Side-chain changes in a minibinder against a DUF4913 protein

The target was the DUF4913 domain-containing protein of Luteipulveratus halotolerans.

Target sequence: MLRTQESGTELAPDGRLLRFGSVEEFVTDFVLPVWGHDRSNREIRWCLQWWEHPGAQVRLEVLWAAFEHMRLEPAPAMDVWFRDHLVPAMDWLTREAGPFHGCSQTLHKDPQAWSAEPAPGDYFETFPSENEQLRSAAAEGA

Starting minibinder sequence: SELAELIEQYADAKRAYDNGVDELESLLLNGADKKEIAFARYSIGENAKRMWQLSEQIKEAWEKENS

In silico complex, binder last:
């Protein structure tokens, strides 16, 4: 039986075809081959389940977003992307004390979120916020 | 001046970029619709490119004033 798969279902909002169809493709097919060869070091931390680290997922999503827009520009756009986006993001992600600290090249360890006790009820003055609206919408949509 | 205007435009693009990153983080943590995430990602990329283009214009303007 032939599976139906629509071409272009992964189009950017402006209708252009992305170079990579997901952050996962971008990471596995581009970032890791490029970075892994340049930075072999026993102090480099990576996680096979990088997507389970929310901070890493956000950072790689941002890196991919910049890639998809800058790759369309003439030189030296991609050199700038390497210098200003790839190197800083990957240096930060792969540091020994970074988001993958508890992981190894073969083992994932769930990240421990930082926490805080709530302040007394009127300690801080509260203003209307987008965050409050998002929480209310999520509760209603349950 | 041209340089001052370009610097102000860069600051605006930087704020939009940073706000976009914060929005993307919130959308991902809240399990938002894929379309919303795609628009946030697009906005981040547009502002990253805009910041780069403005930085090049700032360099050119600075060089003209100091040549």
């Amino acid at each position: 039986m032939l599976r139906t798969q629509e071409s272009g279902t992964e189009l950017a909002p402006d209708g252009r075809l992305l170079r990579f169809g997901s952050v996962e493709e971008f990471v596995t097919d581009f970032v890791l081959p490029v970075w892994g060869h340049d930075r072999s070091n026993r102090e480099i931390r990576w996680c096979l389940q990088w997507w389970e680290h929310p901070g890493a997922q956000v950072r790689l999503e941002v890196l991919w977003a910049a890639f998809e827009h800058m790759r369309l520009e003439p030189a030296p756009a991609m050199d700038v992307w390497f210098r200003d986006h790839l190197v800083p993001a990957m240096d930060w992600l792969t540091r020994e004390a970074g988001p993958f600290h508890g992981c190894s090249q073969t083992l994932h360890k769930d990240p421990q979120a930082w926490s805080a006790e709530p302040a007394p009820g009127d300690y801080f003055e509260t203003f209307p916020s987008e965050n409050e609206q998002l929480r209310s919408a999520a509760a209603e949509g349950a | 001046s041209e340089l001052a205007e370009l610097i102000e435009q860069y600051a605006d693009a930087k704020r939009a970029y940073d706000n976009g990153v914060d929005e993307l983080e919130s959308l991902l943590l809240n399990g938002a619709d894929k379309k919303e995430i795609a628009f946030a990602r697009y906005s981040i990329g547009e502002n990253a490119k805009r910041m780069w283009q403005l930085s090049e214009q700032i360099k050119e303007a600075w060089e003209k004033e100091n040549s």

All structures and mutational effects described here were computed, and none was measured.

The first variant changed Tyr42 to Trp in the binder's second helix. The tyrosine lay against target Pro13, Asp14 and His69, with a hydrogen bond to Asp14 and a backbone hydrogen bond to His69. Predicted binding strength seemed lower than for the baseline, at this stage the starting design. Tryptophan kept all these interactions, so the contacts did not explain the decline.

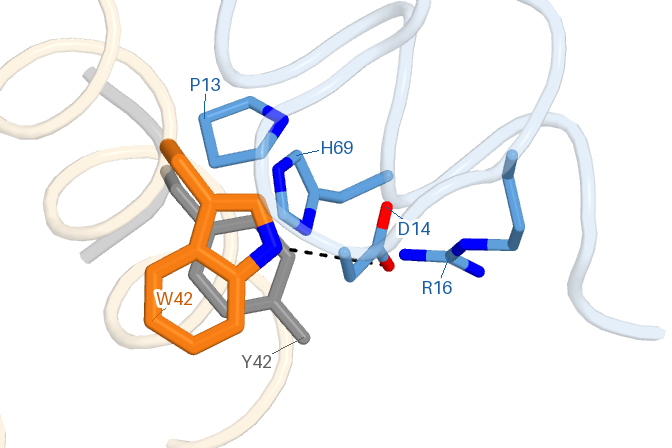
Binder Tyr42 to Trp, with the old side chain gray, the new one orange, and target Pro13, Asp14, Arg16 and His69 blue. These views use one predicted model apiece and draw its polar contacts as dashes; the text goes by what most predictions agree on, which may be fewer bonds.

Gly45 to Ser altered a second-helix residue that lightly brushed target Ala65, Ala66 and His69. The prediction flagged a possible large loss of affinity, and the binder could no longer be placed reliably. Glycine lets helices approach closely, and even a small side chain probably crowded the target here.

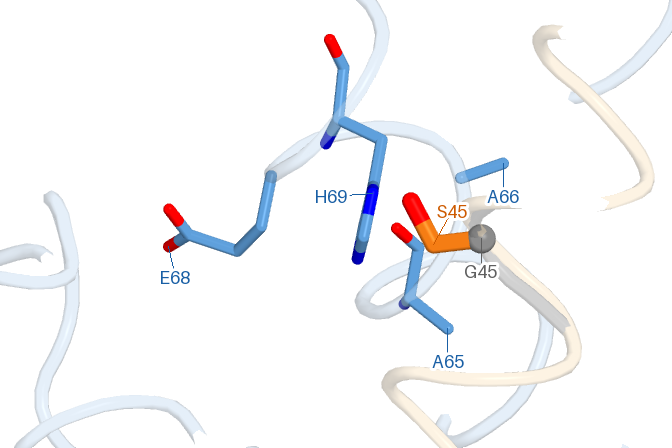
Binder Gly45 to Ser, laid onto the earlier pose, near target Ala65, Ala66, Glu68 and His69.

Asp33 to Pro, in the binder's loop, was combined with Ile37 to Lys in its second helix. Neither original residue touched the target consistently. The variant was predicted to bind more avidly than the baseline, and both mutations were carried forward. The new residues made no steady contact either. Proline may have stiffened the loop, or lysine may have suited an exposed site, but their contributions could not be separated.

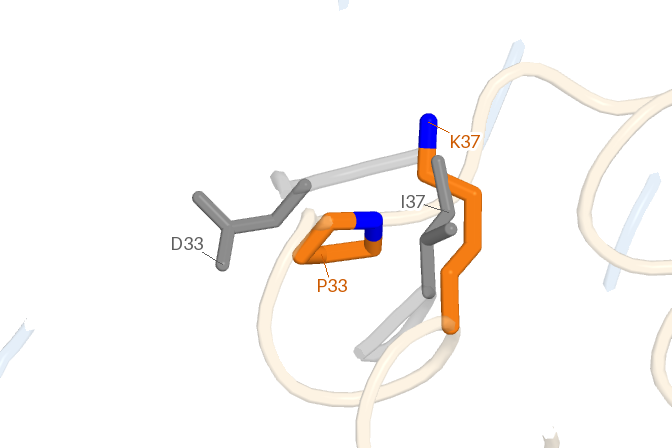
Binder Asp33 to Pro and Ile37 to Lys, with no target residue close enough to be drawn.

Leu29 to Tyr was paired with Trp52 to Glu. The leucine, in the first helix, grazed target Pro54, while the tryptophan, in the second, covered target Met70, Glu73, Pro76, Ala77 and Val80. Computed binding strength seemed far below the baseline, and no dependable binding arrangement emerged. A carboxylate would be a poor match for that largely nonpolar patch and could repel Glu73, although the tyrosine may also have contributed.

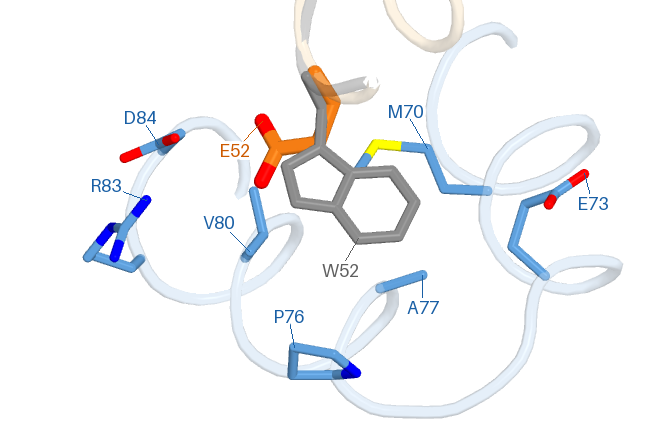
Binder Trp52 to Glu, laid onto the earlier pose, near target Met70, Glu73, Pro76, Ala77 and Val80.

Tyr42 to Leu replaced the ring resting against target Pro13, Asp14 and His69. Modelling flagged a possible steep fall in affinity. Leucine still touched Asp14 and made a backbone hydrogen bond to His69, but no longer packed against Pro13 or His69. Binder Ala38 met Pro13, and binder Arg41 formed a salt bridge with target Glu6, evidently without compensating. Since tryptophan had cost less, the site appeared to favor an aromatic ring, preferably of tyrosine's size.

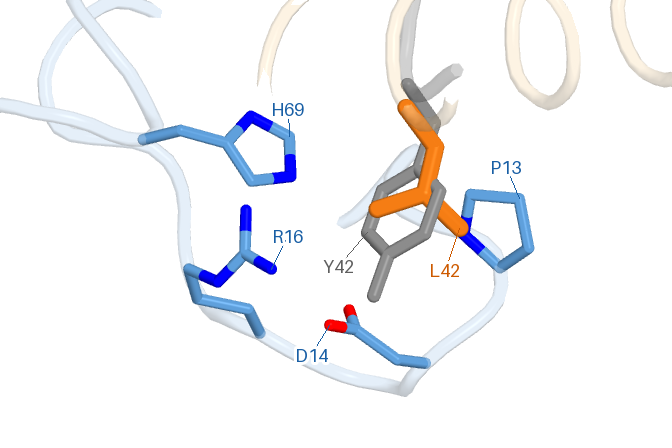
Binder Tyr42 to Leu beside target Pro13, Asp14, Arg16 and His69.

Gly45 to Lys and Trp52 to Ala were made together. The glycine sat close to target Ala65, Ala66 and His69, and the tryptophan spanned the target patch around Met70 and Val80. This variant was expected to bind far less avidly than the baseline, and its position on the target was uncertain. Either mutation could have been responsible: lysine added bulk where even serine had been unfavorable, and alanine removed a broad nonpolar surface.

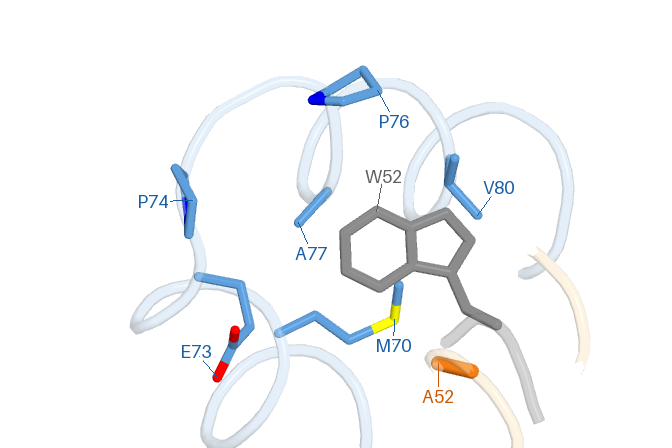
Binder Trp52 to Ala, laid onto the earlier pose, near target Met70, Glu73, Pro76, Ala77 and Val80.

Tyr17 to Gly was accompanied by Ala48 to Val. The tyrosine, in the first helix, leaned on target His85, and the alanine, in the second, just reached target Ala66 and His85. Predicted binding strength seemed much lower than for the baseline, with no trustworthy placement. Glycine removed a ring and may have loosened the helix, while branched valine may have been too wide for its site. Neither was tested alone.

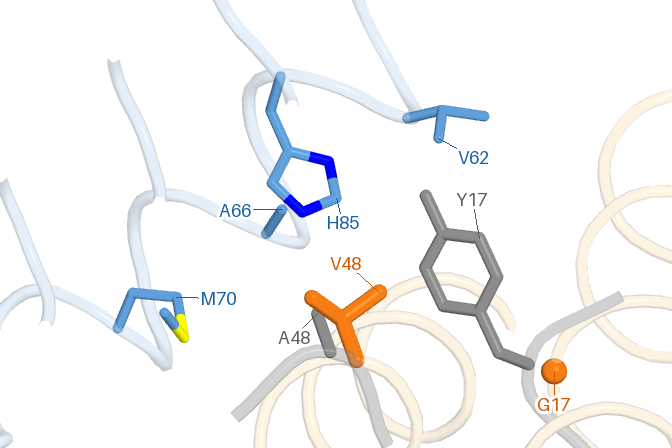
Binder Ala48 to Val and Tyr17 to Gly near target Val62, Ala66, Met70 and His85.

Leu24 to Phe was combined with Arg41 to Tyr. The first-helix leucine touched target Glu61, and the second-helix arginine formed a salt bridge with that glutamate while lying along target Trp64 and Ala65. The calculation flagged a possible major loss of affinity and gave no convincing complex. Tyrosine could not supply arginine's positive charge, a plausible cause, though crowding by phenylalanine was also possible.

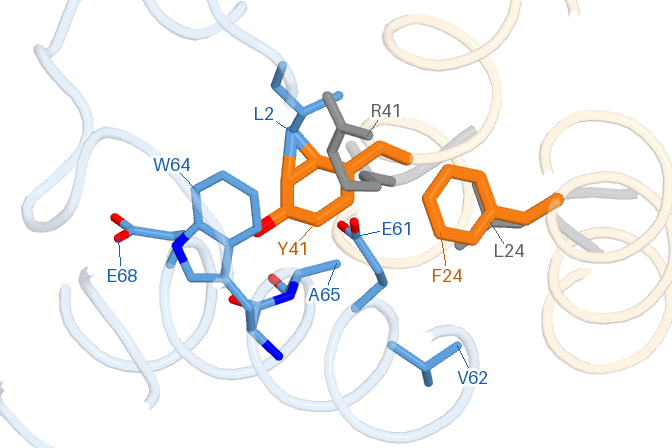
Binder Arg41 to Tyr and Leu24 to Phe near target Glu61, Val62, Trp64 and Ala65.

Leu27 to Ser changed a first-helix residue with no lasting target contact. The variant was predicted to bind about as well as the baseline and was not retained. Serine also stayed clear of the target, and binder Tyr42 lost its packing against target Asp14 at no evident cost. Position 27 apparently mattered little to recognition.

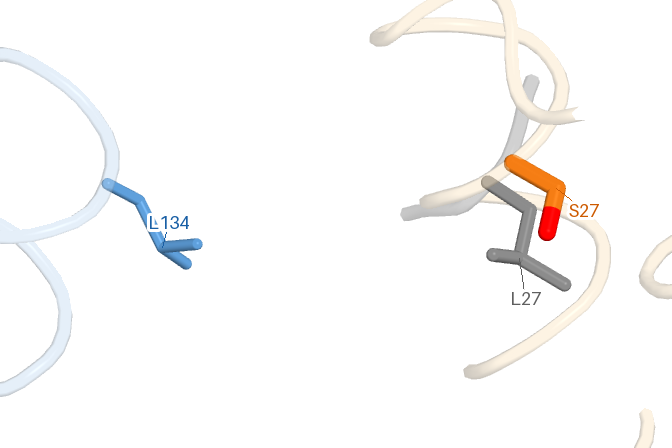
Binder Leu27 to Ser near target Leu134.

Tyr17 to Trp and Tyr42 to Val replaced the ring beside target His85 and the ring against target Pro13, Asp14 and His69. Modelled binding strength seemed far lower than for the baseline, and the docking was unreliable. The result with leucine suggested that losing the aromatic ring at position 42 could suffice, which left the effect of tryptophan at position 17 unresolved.

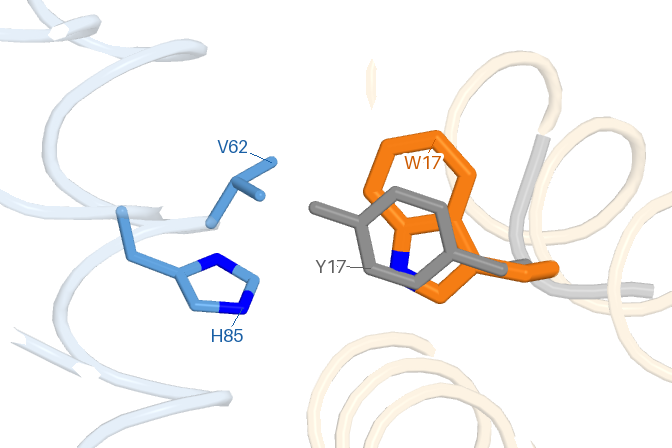
Binder Tyr17 to Trp, laid onto the earlier pose, near target Val62 and His85.

Trp52 to Phe reduced the size of the ring that covered target Met70, Glu73, Pro76, Ala77 and Val80. The prediction flagged a possible gain in affinity, and this variant became the baseline. Phenylalanine kept the nonpolar contacts but no longer touched Glu73. Binder Ala48 now packed against target Ala66 and binder Glu56 against target Pro76, while binder Lys49 lost its salt bridge to Glu73. The smaller ring may have let the helix settle more snugly.

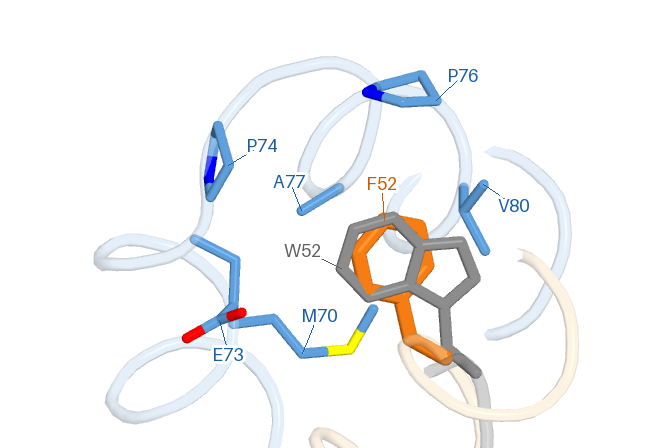
Binder Trp52 to Phe among target Met70, Glu73, Pro76, Ala77 and Val80.

Leu28 to Glu was paired with Phe52 to Ile. The first-helix leucine rested against target Val58 and Glu61, and the phenylalanine against target Met70, Pro76, Ala77 and Val80. The variant was expected to bind much less avidly than the baseline, and no well-defined complex was found. Glutamate may have been repelled by Glu61, and isoleucine may have covered the nonpolar patch less well than a flat ring, but the two effects were confounded.

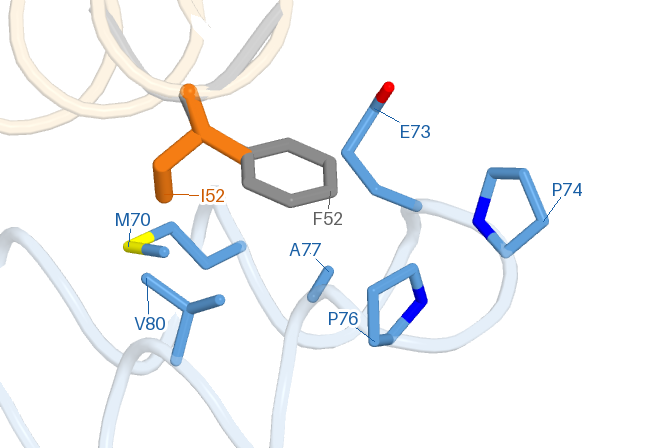
Binder Phe52 to Ile, laid onto the earlier pose, near target Met70, Pro76, Ala77 and Val80.

Phe39 to Glu replaced a second-helix ring that touched target Pro13. Predicted binding strength seemed level with the baseline, which was kept. Glutamate made no steady contact, and binder Tyr42 ceased to pack against target Asp14, while binder Arg41 gained a salt bridge to target Glu10. Either the ring's contact was worth little or the new ion pair offset its loss.

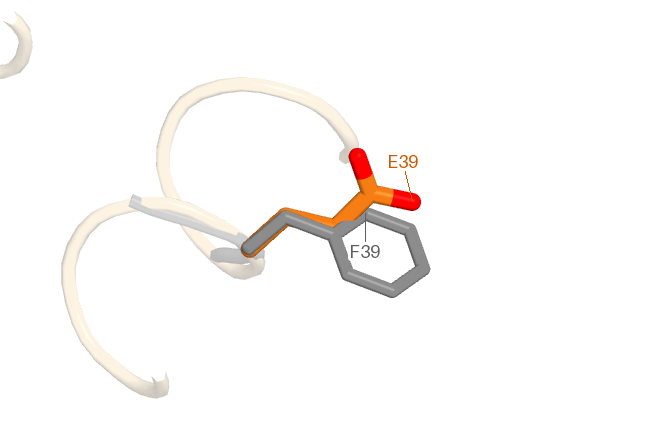
Binder Phe39 to Glu, with the old binder laid onto the new pose and no target residue close enough to be drawn.

Ile44 to Leu was made with Phe52 to Leu. The second-helix isoleucine fitted against target Val62 and Ala65, and the phenylalanine against target Met70, Pro76, Ala77 and Val80. Modelling flagged a possible severe loss of affinity and could not settle the binder's position. Both sites had remained hydrophobic, which suggested that shape mattered at one or both.

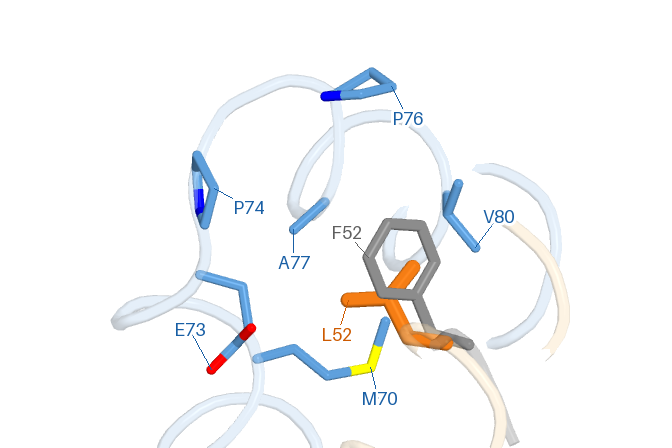
Binder Phe52 to Leu near target Met70, Pro76, Ala77 and Val80.

Ser43 to Ala altered a second-helix residue that made no consistent contact with the target. The variant was predicted to bind about as well as the baseline and was not adopted. Alanine made no steady contact either, and its greater tendency to form helices brought no apparent benefit.

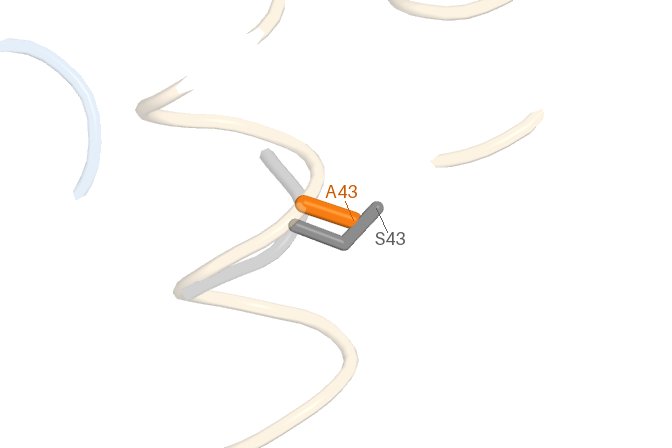
Binder Ser43 to Ala, with no target residue close enough to be drawn.

Leu24 to Gln was combined with Phe52 to Tyr. In this baseline the leucine only skimmed target Glu61 and Val62, while the phenylalanine covered target Met70, Pro76, Ala77 and Val80. Computed binding strength seemed lower than for the baseline. Glutamine hydrogen-bonded to Glu61, and tyrosine bonded to the backbone of Ala77, touching target Glu73 in place of Pro76. Binder Leu28 shifted from Glu61 to target Gln57, and binder Lys49 reached target His69. Binder Arg41 lost its salt bridge to Glu61, and binder Glu56 left Pro76. The new hydrogen bonds perhaps failed to repay these losses and the cost of shedding water, though neither mutation could be singled out.

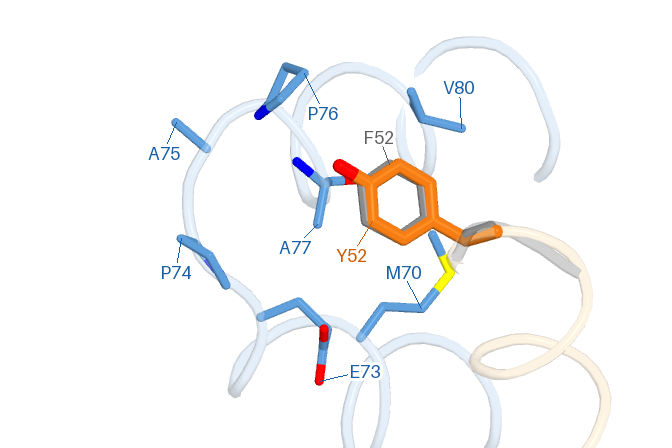
Binder Phe52 to Tyr near target Met70, Glu73, Pro76, Ala77 and Val80.

The best design carried Asp33 to Pro, Ile37 to Lys and Trp52 to Phe. It was predicted to bind far better than the starting design, with a confidently modelled interface.

Final sequence: SELAELIEQYADAKRAYDNGVDELESLLLNGAPKKEKAFARYSIGENAKRMFQLSEQIKEAWEKENS

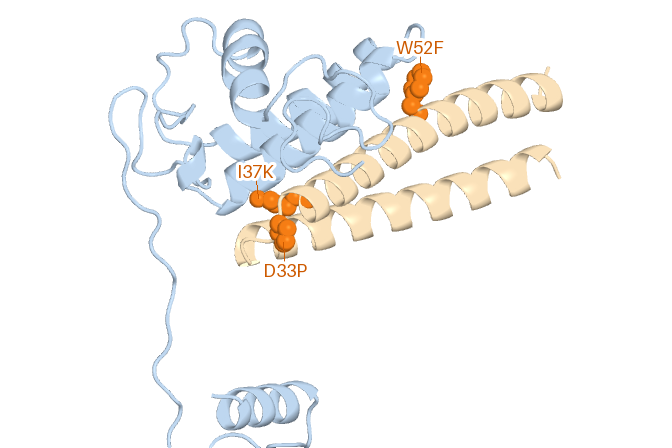
The final complex, with the target pale blue, the binder pale orange and side chains that differ from the start as orange spheres.

The predictions favored a binder whose second helix lay close along the target. Single mutations gave the clearest guidance: phenylalanine over tryptophan at position 52, against the target's nonpolar Met70, Pro76, Ala77 and Val80; tyrosine at 42, between target Pro13, Asp14 and His69; and glycine at 45, where even serine appeared too large.

Paired mutations gave weaker support for keeping binder Arg41 opposite target Glu61, Ile44 against target Val62 and Ala65, and a small Ala48 beside target Ala66. The same held in the first helix for Tyr17 at target His85 and the nonpolar Leu24 and Leu28 near target Glu61. Binder positions 27, 39 and 43 tolerated the changes tried, and Pro33 with Lys37 helped without steady target contact. Overall, the predictions favored avoiding bulk at 45, nonaromatic residues at 42 and, less certainly, at 52, and polar substitutions that added hydrogen bonds at the expense of existing packing and charge pairing.